# Design review: a minibinder against a bacterial mobilisation domain-containing protein

Target, from Bacillota (possibly a single domain of the protein): MKRTIKKQFWFSRDEAQDLQKKAKKTCLSEAALVRLLLRGYEPKEKPDDRFYDAMREFSAIGNNIHQISVKANALGFIDTQKLNSEFDRLHKFQADMERQFLRPGESNLKWQ

Starting design, 79 residues: MTEREKIIKMLKDGRKVLVRFLKAALKSHAENKELAKKSKSKKKAKTYNEEADLYLDSAKYTIRIIKFFDEFIEELEEQ

A model of the two together, with the target as the first chain:
Amino acid sequence: MKRTIKKQFWFSRDEAQDLQKKAKKTCLSEAALVRLLLRGYEPKEKPDDRFYDAMREFSAIGNNIHQISVKANALGFIDTQKLNSEFDRLHKFQADMERQFLRPGESNLKWQ
Amino acid sequence: MTEREKIIKMLKDGRKVLVRFLKAALKSHAENKELAKKSKSKKKAKTYNEEADLYLDSAKYTIRIIKFFDEFIEELEEQ
Repeated sequence: MKRTIKKQFWFSRDEAQDLQKKAKKTCLSEAALVRLLLRGYEPKEKPDDRFYDAMREFSAIGNNIHQISVKANALGFIDTQKLNSEFDRLHKFQADMERQFLRPGESNLKWQ
Repeated sequence: MTEREKIIKMLKDGRKVLVRFLKAALKSHAENKELAKKSKSKKKAKTYNEEADLYLDSAKYTIRIIKFFDEFIEELEEQ
């Protein structure tokens, strides 16, 4: 026997009835149905809340750099030259972070 | 390399990019303040001060991101 760890959960009345009904329809025990569902479901993983705060700050920087570019056109573009390469590097890094953390690996079924 | 180690490396590399941008933003802030002081045109001086404020705000946002990265790196390294 390989199942040696017991887990206990509380269910509402409706949840318990739904589990029982589905187990009967599939000719499985409730435990077997739960194990089947775990094998077939990839839960969505939310990024850390601090990540969203950081992305908001990145977006605020981008908006400010855009506003500076508009103003620099009136002044002959000296200020945009000084910062553009550093901002491009930062913007690429922001895109890499968003790809790493906002990828919907949290919904593999949606992307298969 | 483990997934945790990859994330730590990405955050540390990104921190270097953030520090470079922070330095450039602070330099541009100071330069725009000087240009505003030297400008004889009220319109140009106003524009330089507005740009300086945007650079300073951008530096402040960058500092917050660096602090977040430092906290996240520390948490990941403690595991």

The site was a largely helical surface of the target. Its hydrophobic residues, including Phe58, Ile61, Ile68, Leu83, Leu90 and Phe93, were bordered by the charged Arg50, Glu57, Lys71 and Glu86. The binder lay against it with two helices. All structures and binding outcomes described here were computed rather than measured.

## Candidate 1

Mutating arginine 20 to proline, tyrosine 61 to leucine and isoleucine 65 to asparagine sharply decreased predicted affinity relative to the starting design. Binder Arg20 had formed a salt bridge with target Glu86, while binder Tyr61 and Ile65 had covered the surface around target Glu57. The variant could not be placed reliably. Proline may have disrupted the first helix, and asparagine may have suited a nonpolar spot poorly, but their effects were not separated.

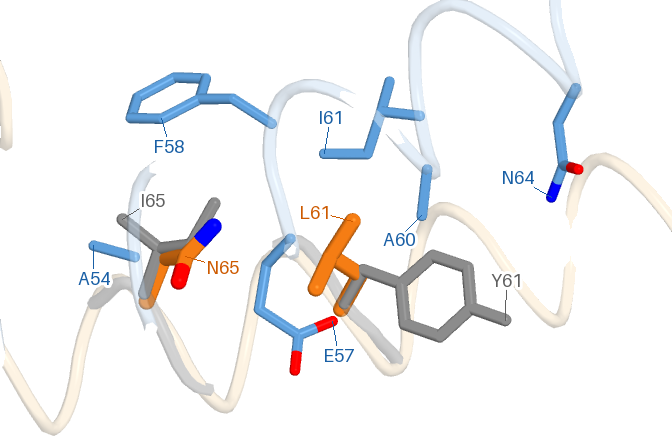
Tyrosine 61 to leucine and isoleucine 65 to asparagine, overlaid on the earlier pose, with old side chains in gray, new ones in orange and target residues, including Glu57, Phe58 and Ile61, in blue. These views use one predicted model apiece and draw its polar contacts as dashes; the discussion ignores those that don't recur across predictions.

## Candidate 2

With alanine 24 changed to phenylalanine, the design was expected to be a much stronger binder and became the current lead. This first-helix alanine had reached only target Glu86, whereas the ring also met Lys82 and Leu83. It probably filled open space, covering the leucine and the hydrocarbon stems of the charged side chains.

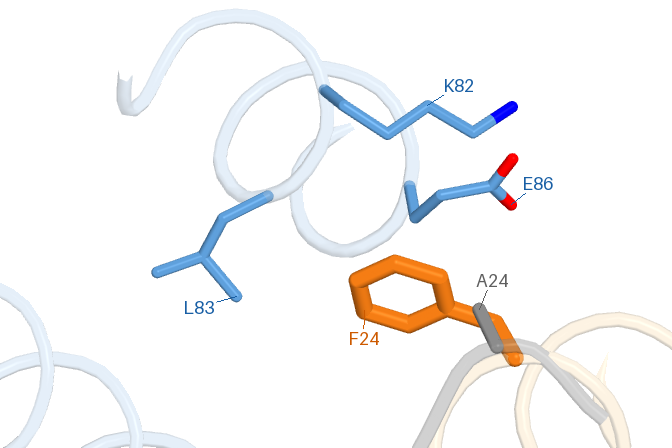
Alanine 24 to phenylalanine, with target Lys82, Leu83 and Glu86.

## Candidate 3

The mutation of isoleucine 65 to valine underperformed the current lead by a wide margin in silico. On the binder's second helix, valine kept contact with target Glu57 and Phe58 but fell short of Ala54. Looser packing and valine's lower helix propensity may both have contributed.

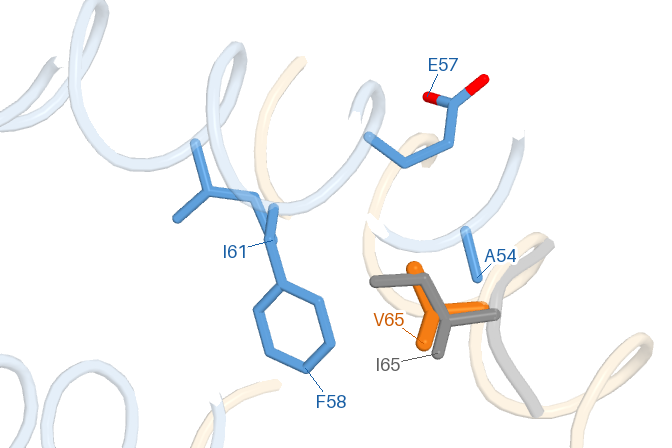
Isoleucine 65 to valine, with target Ala54, Glu57, Phe58 and Ile61.

## Candidate 4

Changing lysine 44 to arginine left predicted affinity about the same, and lysine was retained. Both side chains rested against target Leu75 from the second helix, suggesting that either long stem could serve.

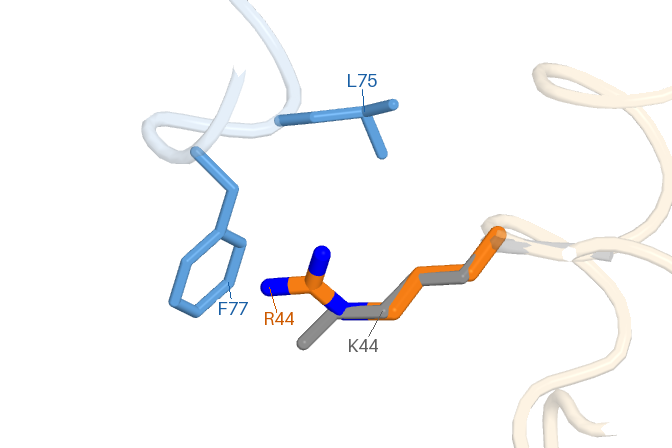
Lysine 44 to arginine, beside target Leu75 and Phe77.

## Candidate 5

Phenylalanine 21 to arginine was expected to give a far weaker binder. From the first helix, the ring had nestled among target Ile61, Glu86, Phe87 and Leu90. No dependable binding pose emerged for the variant, plausibly because burying a charge in this mostly hydrophobic pocket was too costly.

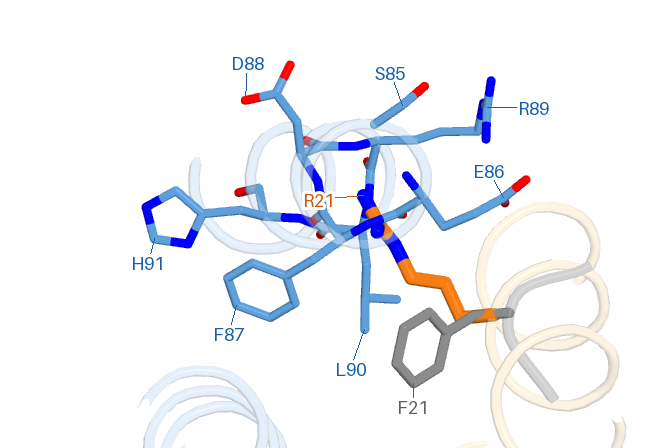
Phenylalanine 21 to arginine, overlaid on the earlier pose near target Glu86, Phe87 and Leu90.

## Candidate 6

Together, glycine 14 to leucine, arginine 20 to serine and glutamate 51 to aspartate greatly decreased predicted affinity. Binder Gly14 had only grazed target Phe93, binder Arg20 had paired with target Glu86, and binder Glu51 had lain against target Ile68 and Lys71 while hydrogen bonding to the Ala72 backbone. The variant's placement was uncertain. Leucine might have crowded the interface, or the shorter side chains might have lost their polar partners.

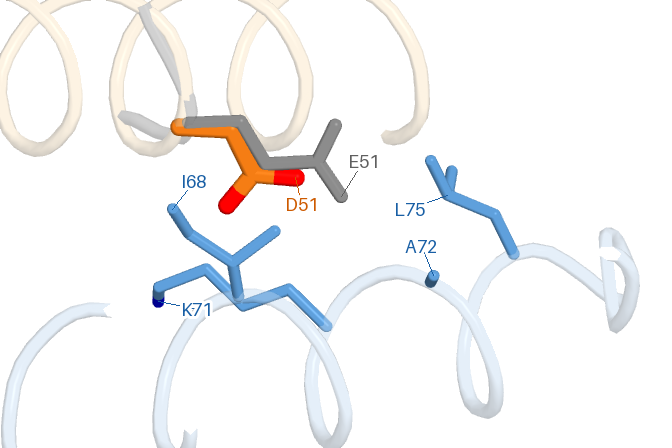
Glutamate 51 to aspartate, overlaid on the earlier pose near target Ile68, Lys71 and Ala72.

## Candidate 7

Mutating phenylalanine 24 to leucine produced a design that underperformed heavily in silico. The ring had spanned target Lys82, Leu83 and Glu86, and leucine yielded no trustworthy pose. Since alanine was also much poorer here, the patch appeared to favor a broad aromatic face over aliphatic side chains.

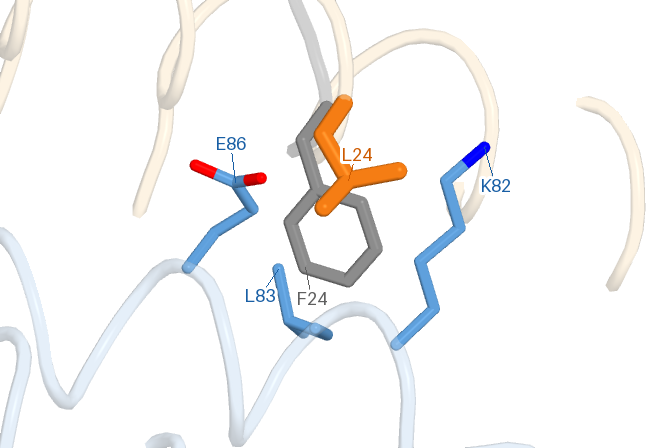
Phenylalanine 24 to leucine, with target Lys82, Leu83 and Glu86.

## Candidate 8

When phenylalanine 72 was changed to serine, predicted affinity decreased steeply. Late in the second helix, the ring had leaned on target Asp48, Arg50 and Phe51, whereas serine made no lasting contact. A small polar group presumably could not replace that buried surface.

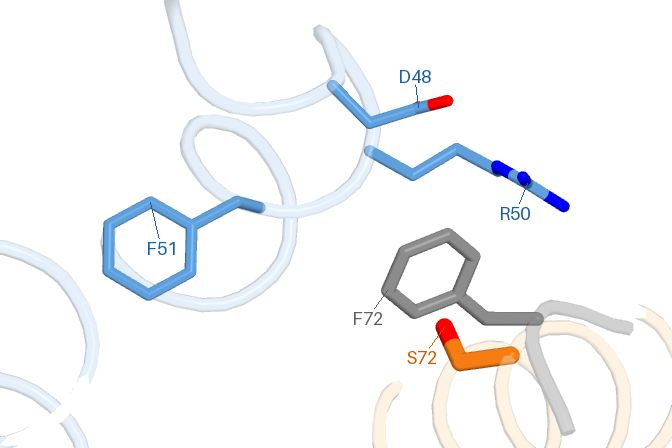
Phenylalanine 72 to serine, with target Asp48, Arg50 and Phe51.

## Candidate 9

The threonine 47 to glutamate variant was expected to be a weaker binder. On the second helix, threonine had touched target Lys71 and Leu75. Glutamate kept only Leu75 and formed no salt bridge with the lysine, so a nearby opposite charge apparently offered little compensation.

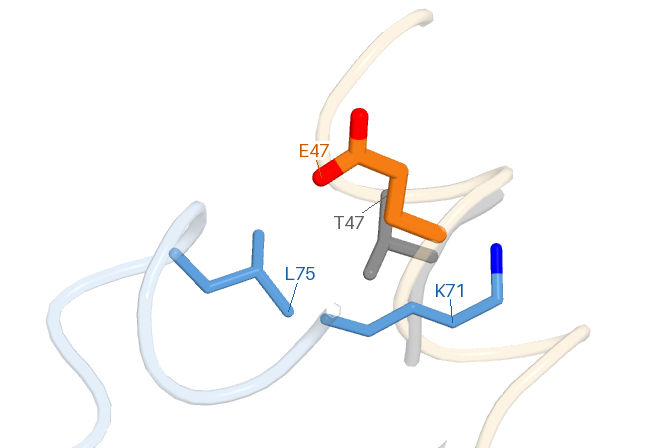
Threonine 47 to glutamate, beside target Lys71 and Leu75.

## Candidate 10

Phenylalanine 68 to alanine underperformed the current lead in silico. This second-helix ring had covered target Asp53 and Ala54, and alanine did not consistently reach the target. The position seemed to need more bulk to bridge the gap.

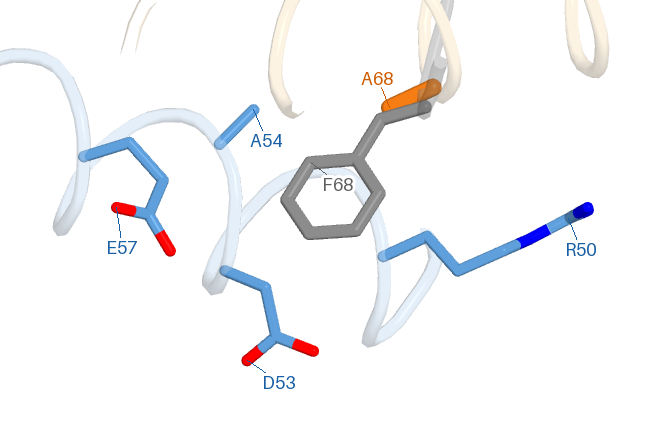
Phenylalanine 68 to alanine, with target Arg50, Asp53, Ala54 and Glu57.

## Candidate 11

Changing phenylalanine 69 to valine greatly increased predicted affinity, and the mutation joined Phe24 in the current lead. The second-helix ring had contacted target Phe93 and Met97, while valine kept only Phe93. On the first helix, binder Ile7, Leu18 and Phe21 gained contacts with target Gln100, Phe93 and Ile65, respectively, so the smaller residue may have let that helix settle better. Some contacts disappeared, including that of binder Ile65 with target Ala54, whose loss alone therefore seemed unlikely to explain candidate 3.

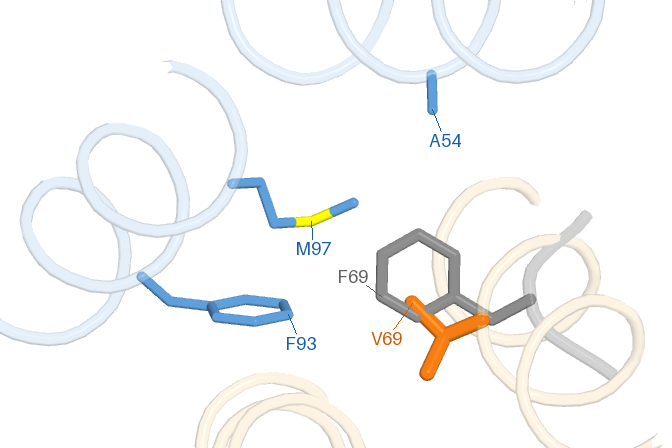
Phenylalanine 69 to valine, with target Ala54, Phe93 and Met97.

## Candidate 12

A design combining glutamate 51 to isoleucine, tyrosine 61 to arginine and phenylalanine 68 to isoleucine outperformed the current lead in silico and replaced it. All the mutations lay on the second helix. Binder Ile51 gave up the hydrogen bond to target Ala72, kept Lys71 and added hydrophobic contact with target Ile68. Binder Arg61 preserved tyrosine's packing against target Glu57, Ala60 and Ile61 and added a salt bridge to Glu57. Binder Ile68 held on to target Arg50 and Ala54, trading Phe51 and Met97 for Asp53. The gain could not be assigned to any single mutation.

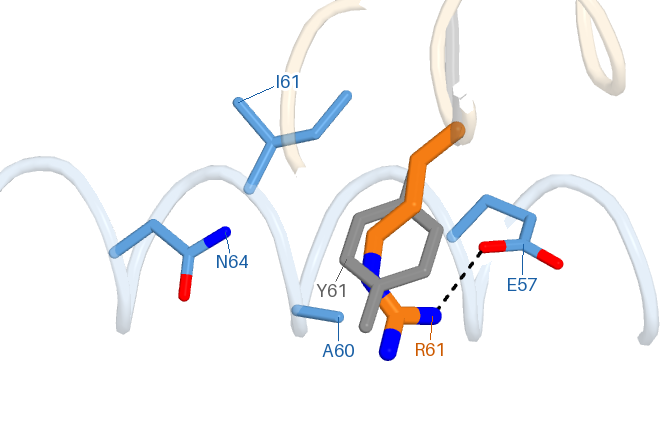
Tyrosine 61 to arginine, with target Glu57, Ala60, Ile61 and Asn64.

## Candidate 13

Tyrosine 55 to methionine roughly matched the current lead in silico and was not adopted. From the second helix, methionine still met target Ile68 but no longer reached Leu83, suggesting that the latter contact added little here.

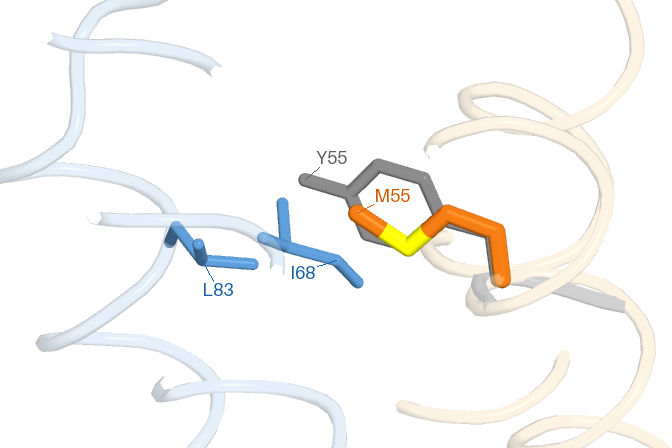
Tyrosine 55 to methionine, with target Ile68 and Leu83.

## Candidate 14

With glutamate 50 mutated to aspartate, predicted affinity was essentially unchanged, and glutamate stayed. Either acid at this second-helix position lay against target Lys71 and formed a salt bridge with it, so side-chain length seemed to matter little.

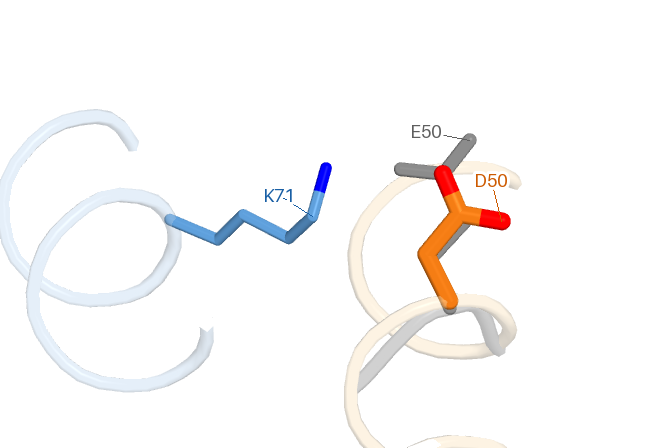
Glutamate 50 to aspartate, beside target Lys71.

## Candidate 15

The glutamate 71 to glutamine variant was expected to bind about as well as the current lead and was not carried forward. Near the end of the second helix, a salt bridge to target Arg50 became a hydrogen bond while the packing persisted. A neutral polar partner appeared sufficient.

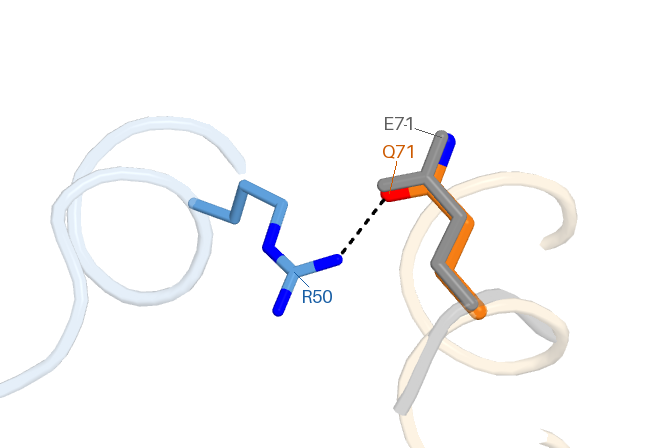
Glutamate 71 to glutamine, beside target Arg50.

## Candidate 16

Mutating alanine 25 to isoleucine, leucine 54 to asparagine and serine 58 to alanine made little difference to predicted affinity, and the current lead stood. First-helix position 25 had no persistent target contact in either form. On the second helix, binder Asn54 lost leucine's contacts with target Gln67 and Lys71, stayed against Asn64 and Ile68, and hydrogen bonded to Asn64. Binder Ala58 touched target Asn64 but lost serine's hydrogen bond to it and the contact with target Ile61. Gains and losses may have cancelled.

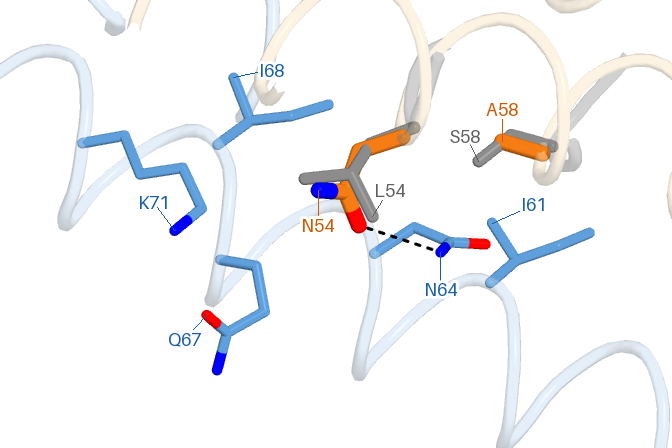
Leucine 54 to asparagine and serine 58 to alanine, with target Ile61, Asn64, Gln67, Ile68 and Lys71.

## The best design and what the predictions favored

Candidate 12 was best overall, with a confidently modelled interface and much higher predicted affinity than the start. It carried Phe24, Ile51, Arg61, Ile68 and Val69.

Final sequence: MTEREKIIKMLKDGRKVLVRFLKFALKSHAENKELAKKSKSKKKAKTYNEIADLYLDSAKRTIRIIKIVDEFIEELEEQ

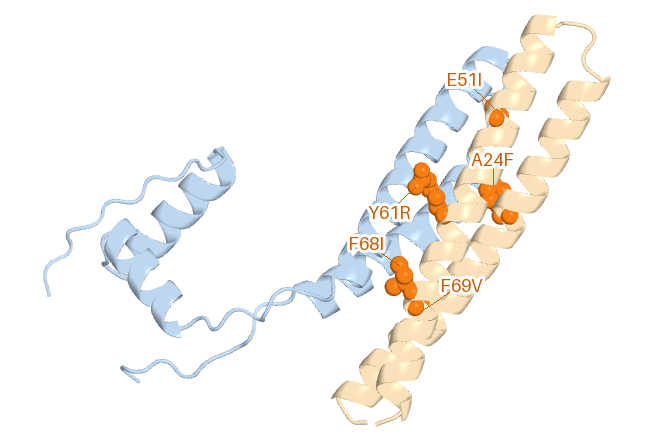
The final complex, with the target in pale blue, the binder in pale orange and side chains that differ from the start as orange spheres.

The predictions favored a closely fitted hydrophobic face. Aromatic rings suited binder position 21, against target Ile61 and Leu90; position 24, against target Lys82, Leu83 and Glu86; and position 72, against target Arg50 and Phe51. Size mattered in both directions: the binder did better with isoleucine than valine at 65 and with a bulky residue at 68, but with valine rather than phenylalanine at 69.

Around that face, the favored design paired binder Arg20 with target Glu86, binder Arg61 and Arg64 with target Glu57, and binder acids with target Lys71 and Arg50. Support for binder Arg20, Ile51 and Arg61 came only from combined mutations, while positions 44, 50, 55 and 71 tolerated moderate substitutions. The predictions argued against arginine at binder position 21, alanine or leucine at 24, glutamate at 47, and small side chains at 68 or 72.